# Side-chain replacements in a nanobody against an ASCH domain-containing protein

The target is an ASCH domain-containing protein: MKNLQLAVKSEYFDAIKSGEKTEEYRLVNDYWWERLVGRDFDRLIITKGYPKRDDESRRIECKYRGYEIKEITHPHFGSEPVEVFSIKVEL

The starting nanobody, numbered sequentially like the target rather than by an antibody scheme, is: DVQLVESGGGLVNPGGSLRLSCAASGRTSDIFAMGWFRQAPGKEREFVVAILAVGFTYDAVSLEGRFTISRDNAKNTVYLQINSLRPEDTAVYYCASNLTIRPYGNRLDVEVEYWGQGTLVTVSS

Modelled complex:
Amino acid sequence: MKNLQLAVKSEYFDAIKSGEKTEEYRLVNDYWWERLVGRDFDRLIITKGYPKRDDESRRIECKYRGYEIKEITHPHFGSEPVEVFSIKVEL
Amino acid sequence: DVQLVESGGGLVNPGGSLRLSCAASGRTSDIFAMGWFRQAPGKEREFVVAILAVGFTYDAVSLEGRFTISRDNAKNTVYLQINSLRPEDTAVYYCASNLTIRPYGNRLDVEVEYWGQGTLVTVSS
């Protein structure tokens, strides 16, 4: 069983949990390219920050549904458009 | 709007090489991922290769490394180097830009915002 784990800020975690946010972004760079491209995962684990292993209140698990590569403008990455992996986080 | 103009197509012998170019003009500040598709007679248009603005490439698995994309951001131009040409490579080759690339399984779903007019590559038998 292969898991992809993504740590997110509290506001993004809460939005994912409520169903309001259905995508999580990561910059296209060497680190994420190696981690995502050509890889299979069974499950996606979303954490609120970096909780201890037994803190289930700060952890969501769902099916890994893949990603798409696209350009976005998002305050988290500054004012200029960037190319991202958009990872599906639908629960 | 973005306009894409391909060049470099023509008639080549089997085993030869060809370099296609695609120059982008218009609102070039809007350009990000670019790539190439091709359409052989009687077949659907198929994805060949893409290059992101940041330089990473995505290739169609079946092309055996014979197709190499490169990019000159200063000229807003992408190139497709095609080596070891075969008769089955005969197709109209289309430049495409502002790609959304969505892998699933062994396949890619690629959405395209802007298309070029195409350039014909014919590989003699």

None of these binders has been made or tested, so all structures and binding effects are computed predictions.

## Trial 1: A53→T, F56→L, T57→S, I101→V

These four binder replacements are predicted to weaken binding greatly, and the starting design remains the current lead. In that design's CDR2, F56 rests against target V28, N29, D30 and W33, while the A53 backbone hydrogen-bonds to target E83. The variant has no reliable pose. Losing the broad aromatic surface may matter, but no replacement can be singled out.

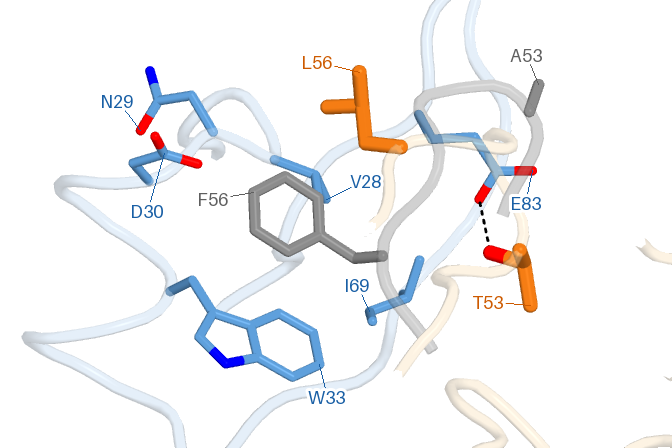
F56→L and A53→T near target V28, D30, W33 and E83, with old side chains in gray, new ones in orange and target residues in blue. In every panel, a dashed line is a polar contact in that particular model; the text goes by what most predictions agree on, which may be fewer bonds.

## Trial 2: F32→Y

With F32→Y in CDR1, predicted affinity is essentially unchanged, and the lead stays. Either ring lies against target E71, and the hydroxyl finds no partner. Elsewhere, binder Y58 loses its hydrogen bond to target Y67.

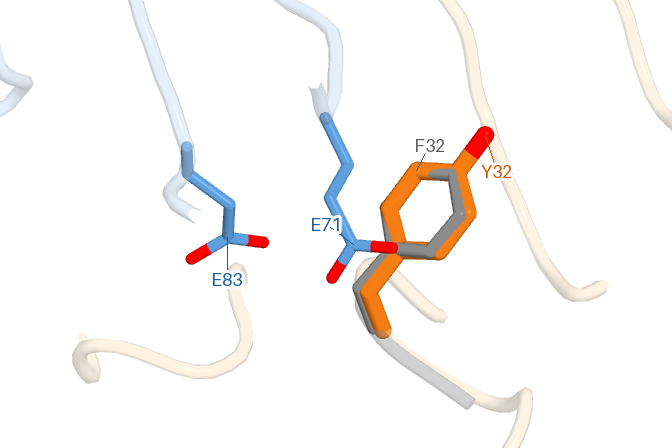
F32→Y with target E71 and E83.

## Trial 3: F56→Y, Y58→L, T100→I

This trio is predicted to strengthen binding and becomes the current lead. Binder Y56 still covers target V28, N29 and W33, and now hydrogen-bonds to both the side chain and backbone of target D30. In CDR3, I100 extends the contact with target E68 to K70, and the backbone of binder A33 gains a bond to target E83.

Binder L58 keeps contact with target W33 but gives up V37, I69 and Y67. The gains apparently outweigh this, though their shares are unknown.

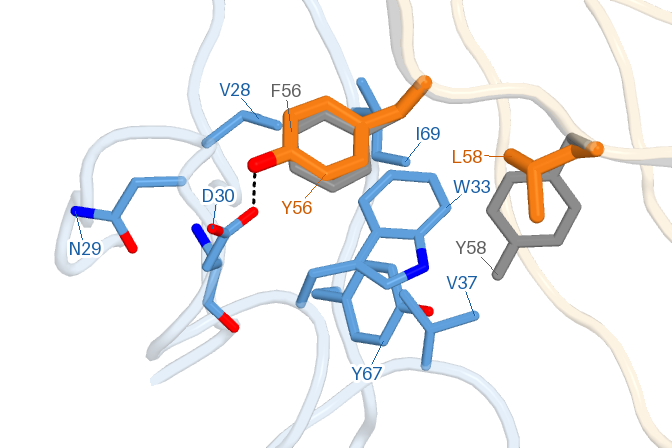
F56→Y and Y58→L with target V28, D30, W33, V37 and Y67.

## Trial 4: V54→Y

V54→Y is strongly disfavored by the calculation and is dropped. In the lead, binder V54 sits against target V28 with its backbone bonded to target E83. Tyrosine leaves no dependable pose, perhaps because a rigid ring cannot fit there while that bond holds.

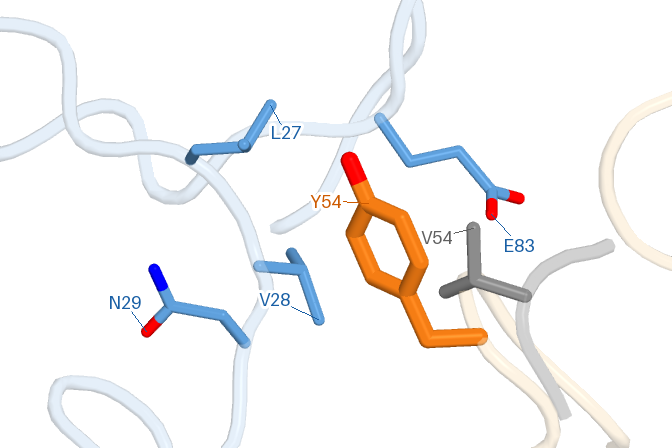
V54→Y overlaid on the lead's pose, beside target V28, N29 and E83.

## Trial 5: E111→D

The predicted effect of E111→D is neutral, so the lead is unchanged. Neither acid at this CDR3 position makes lasting contact with the target, which probably explains why side-chain length matters little.

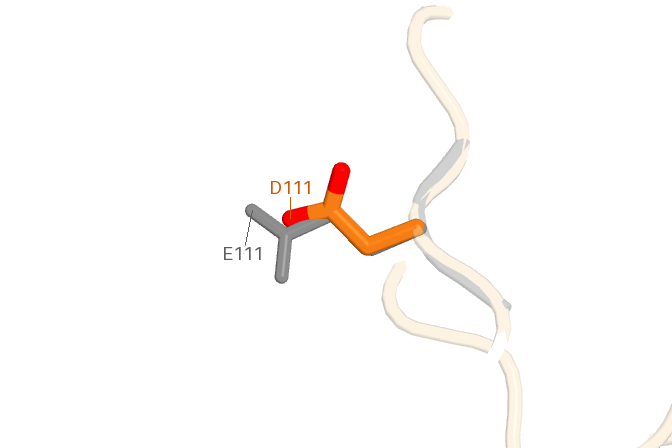
E111→D, with no target residue near enough to draw.

## Trial 6: Y56→I, T57→M, I100→Y, R102→H

Predicted affinity falls sharply with this set, which is discarded. The nanobody docks differently: its residues 56 and 57 leave the interface, Y100 meets target R26, and H102 touches target V8 and Y12 and hydrogen-bonds to E24. Removing both the bonds to target D30 and the salt bridge from binder R102 to target E68 plausibly unsettles the original pose.

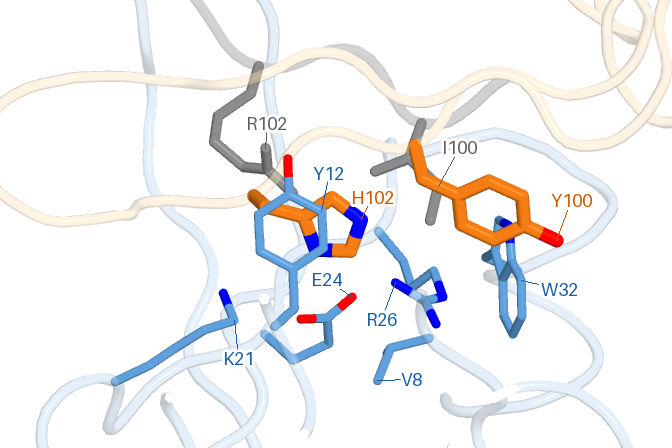
R102→H and I100→Y, with the old binder overlaid on the new pose, near target V8, Y12, E24 and R26.

## Trial 7: V54→Y, Y56→L, R102→N, P103→R

The combination is predicted to diminish binding severely and is not kept. No trustworthy pose emerges. V54→Y does that alone, so the trial says little about the other replacements, although they remove the side chains that bond to target D30 and E68.

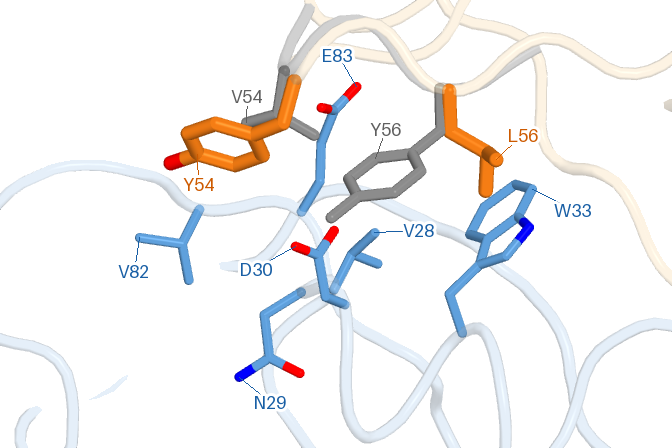
Y56→L and V54→Y overlaid on the lead's pose, near target V28, D30, W33 and E83.

## Trial 8: I101→T

I101→T has a large negative predicted effect, and isoleucine stays. Binder I101 pairs backbone to backbone with target I69, on an exposed strand. Threonine could in principle do the same, yet no convincing pose forms. The contacts do not explain this; the hydrophobic side chain may help hold CDR3 in shape.

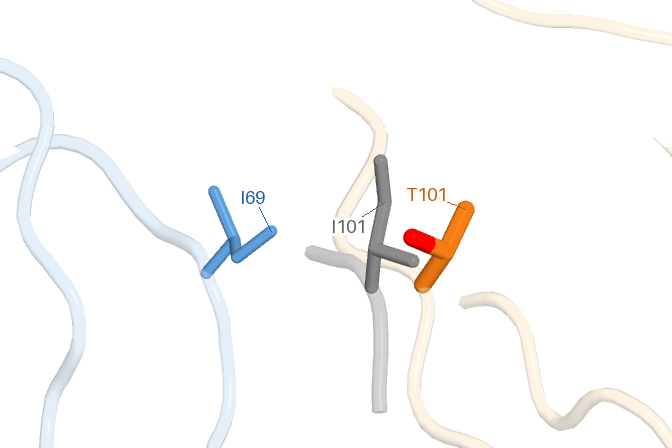
I101→T overlaid on the lead's pose, next to target I69.

## Trial 9: P103→V

P103→V is predicted to boost binding and joins the current lead. Both residues lie against target Y67, but valine also forms a backbone-to-backbone hydrogen bond with it. Proline has no amide hydrogen to donate, so replacing it probably lets CDR3 pair further along the target strand. Binder Y104 also comes to rest on target R65, while binder A33 loses its bond to target E83.

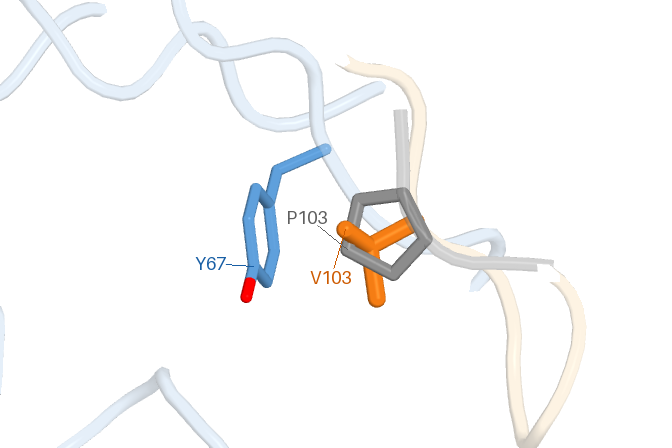
P103→V beside target Y67.

## Trial 10: Y56→L, T57→L, Y104→R

These replacements are predicted to weaken binding and are set aside. Binder L56 keeps target N29 and W33 but loses V28 and the D30 hydrogen bonds, and binder L52 also slips off target V28. Binder R104 brings positive charge close to target K63 and R65, where repulsion is likely. Position 57 only grazes target W33 either way, and a new contact from binder A53 to target E83 evidently does not compensate.

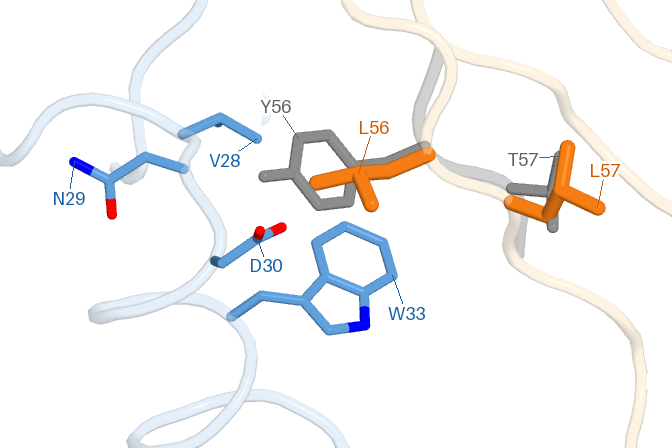
Y56→L and T57→L with target V28, N29, D30 and W33.

## Trial 11: L52→I, Y56→N, L58→N, I101→T

The calculation heavily disfavors this group, and the lead stands. Without a reliable pose, there is no telling how binder I52 would suit target V28 and I69, where leucine sits. I101→T alone had the same outcome on the previous lead and may suffice here.

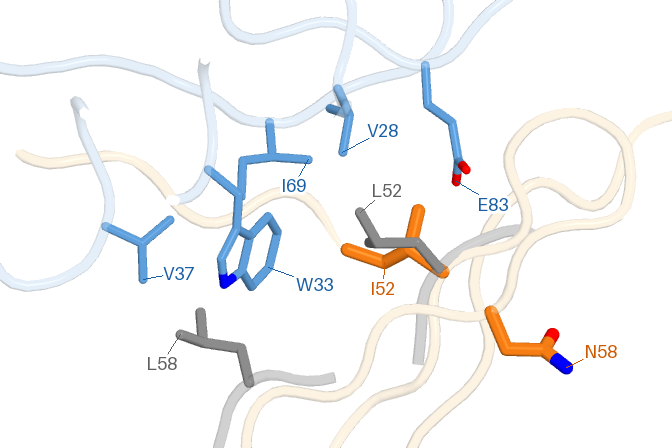
L52→I and L58→N overlaid on the lead's pose, near target V28, W33, V37 and I69.

## Trial 12: L99→Q, V103→L, Y104→H, G105→A

With these CDR3 replacements, predicted affinity falls steeply, and none is kept. Binder L103 preserves the pairing with target Y67, and Q99 skims target I69 as leucine does. Binder H104 has only a faint hold on target R65, and A105 loses glycine's marginal contact with target D40. Such small losses hardly explain the drop; altered loop flexibility may contribute.

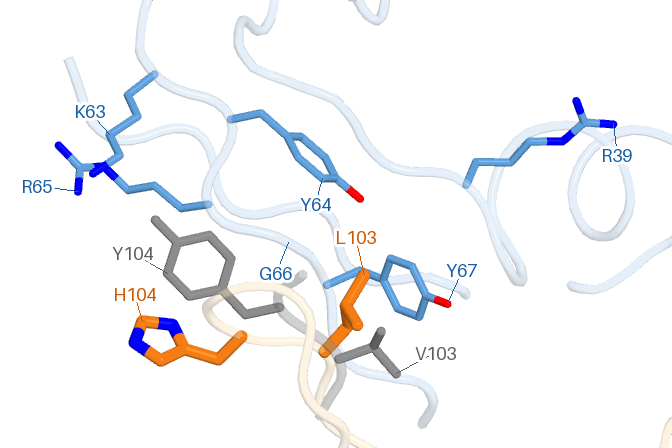
V103→L and Y104→H with target K63, Y64, R65, G66 and Y67.

## Trial 13: L52→G, Y56→N, T57→Q, L99→R

The predicted effect is strongly negative, so the lead remains. Glycine at binder position 52 gives up leucine's hydrophobic contact with target V28 and I69, and N56 retains only target W33. Binder Q57 and R99 merely brush the surface. Although binder F32 gains contact with target K70, stripping down CDR2 probably costs much more.

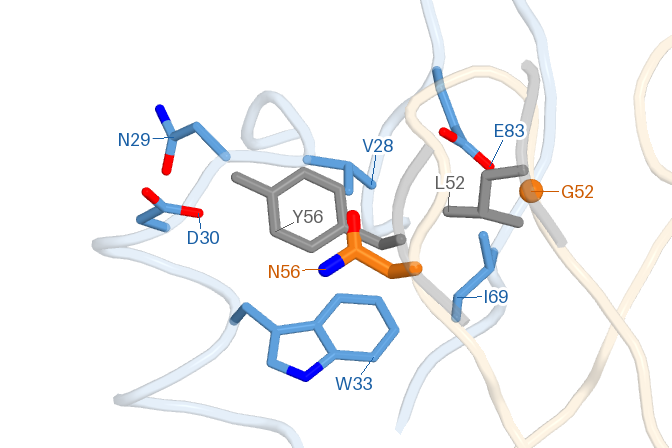
Y56→N and L52→G with target V28, D30, W33, I69 and E83.

## Trial 14: R102→T

R102→T is predicted to diminish binding, and arginine is retained. Threonine still touches target E68 but cannot form the salt bridge. The loss appears despite a new hydrogen bond from binder Y104 to target K63, which suggests that the charge pair is valuable.

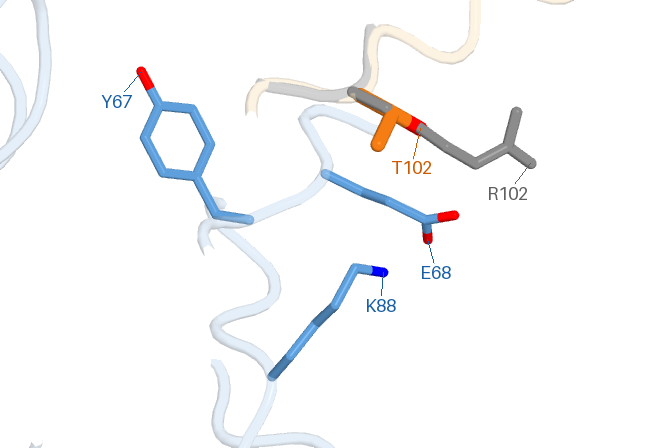
R102→T with target Y67, E68 and K88.

## Trial 15: I101→Y

I101→Y is predicted to weaken binding substantially and is not adopted. Tyrosine keeps the backbone bond to target I69 and even adds side-chain contact, so the contacts offer no explanation. Taken with threonine, this hints that the loop needs isoleucine's particular shape and nonpolar character.

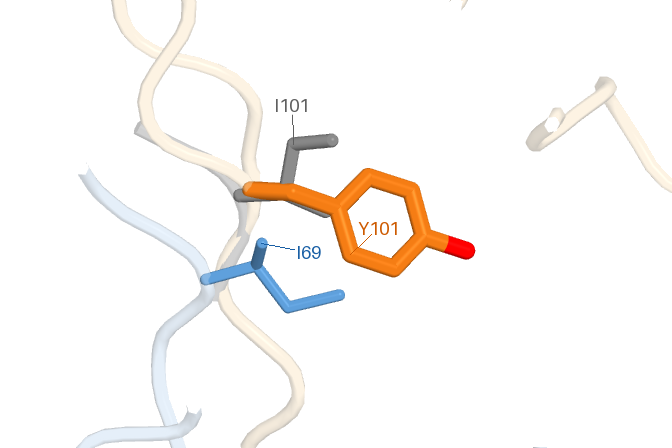
I101→Y next to target I69.

## Trial 16: F32→Y, V54→Q, Y56→R

Predicted affinity holds about level with this trio, which does not displace the lead. Binder R56 forms a salt bridge with target D30 and still lies against N29 and W33. Both R56 and Q54 hydrogen-bond to the backbone of target V28, although binder L52 loses touch with that residue. Binder Y32 stays on target E71.

Arginine thus seems to be another way to engage target D30, and flexible glutamine may fit at position 54 where tyrosine does not.

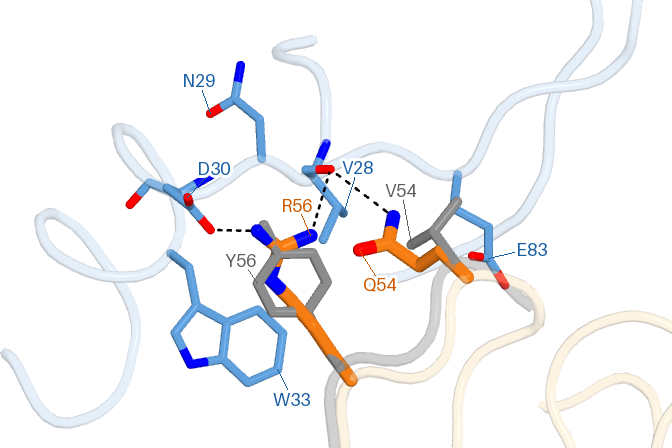
Y56→R and V54→Q with target V28, N29, D30, W33 and E83.

## Trial 17: F32→Y, L58→I, I101→V, V103→L

This set is disfavored by the calculation and is left behind. Both backbone pairings, with target I69 and Y67, survive, while binder Y32 adds target P81 and I58 touches target W33. The contacts do not account for the decline. I101→V is a suspect, given that position's sensitivity, but it is not isolated.

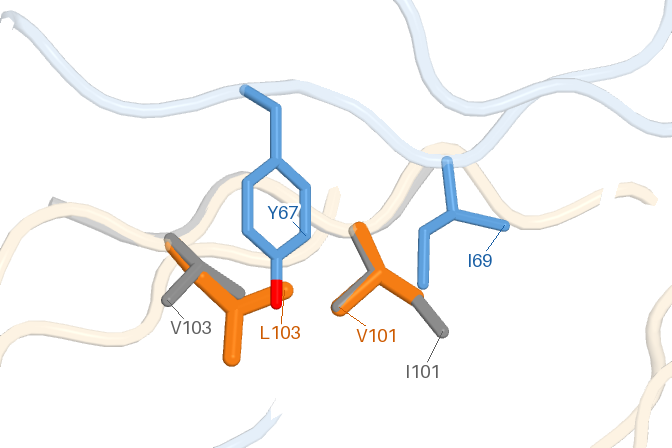
V103→L and I101→V with target Y67 and I69.

## Trial 18: D30→S, F32→Y, Y104→F, G105→R

Predicted affinity rises with these four, and all enter the current lead. Binder F104 spreads across target Y64, R65 and G66, where tyrosine engages only R65. Binder position 30 stays off the interface, Y32 remains on target E71, and R105 only grazes target D40, with no salt bridge. The wider ring contact is a plausible source of the gain, though it is not tested alone.

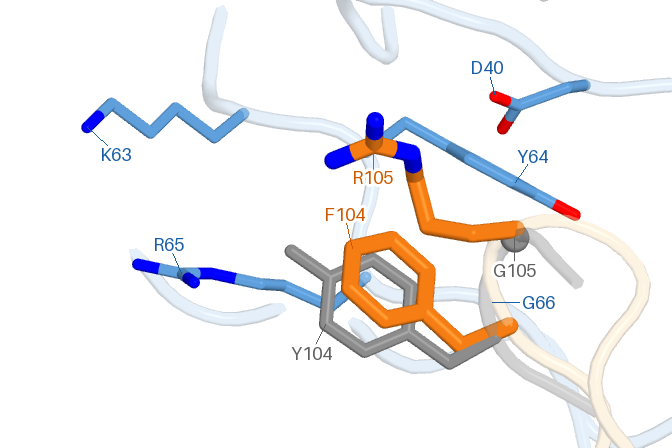
Y104→F and G105→R with target D40, Y64, R65 and G66.

## Trial 19: I100→H

The predicted effect of I100→H is negative, so isoleucine stays. Histidine hydrogen-bonds to target E68 but gives up the packing against E68 and K70, and binder R102 loses its salt bridge. The new bond may come at the expense of a better one.

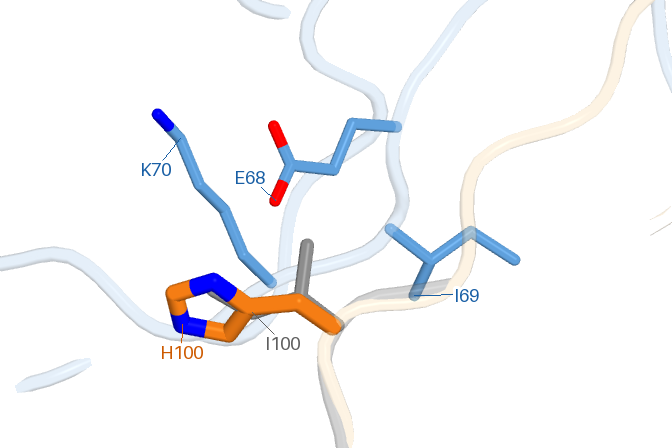
I100→H with target E68, I69 and K70.

## What the predictions favor for this target

The best design overall is the lead from trial 18: DVQLVESGGGLVNPGGSLRLSCAASGRTSSIYAMGWFRQAPGKEREFVVAILAVGYTLDAVSLEGRFTISRDNAKNTVYLQINSLRPEDTAVYYCASNLIIRVFRNRLDVEVEYWGQGTLVTVSS

It carries D30→S, F32→Y, F56→Y, Y58→L, T100→I, P103→V, Y104→F and G105→R. Its modelled interface is confident, and it is predicted to bind much more strongly than the starting nanobody.

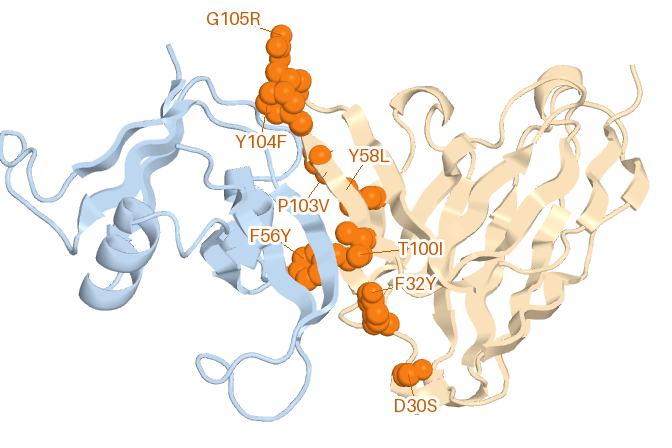
The final complex, with the target in pale blue, the binder in pale orange and side chains that differ from the start as orange spheres.

In CDR3, the predictions favor backbone pairing with target Y67 and I69, using valine rather than proline at binder position 103 and isoleucine at 101. They also favor arginine at 102 opposite target E68, isoleucine at 100 across target E68 and K70, and phenylalanine at 104 over target Y64 to G66.

In CDR2, they favor leucine at 52 against target V28 and I69, with the backbone of 53 and 54 bonded to target E83. Position 56 does best with a large side chain that covers target W33 and bonds to D30: tyrosine, or possibly arginine. In CDR1, either phenylalanine or tyrosine at 32 suits target E71.

The calculations argue against tyrosine at binder position 54, threonine or tyrosine at 101, histidine at 100 and loss of the charge at 102. Less certainly, because these come only in combinations, they discourage glycine at 52, smaller side chains at 56, and positive charge at 104 beside target K63 and R65.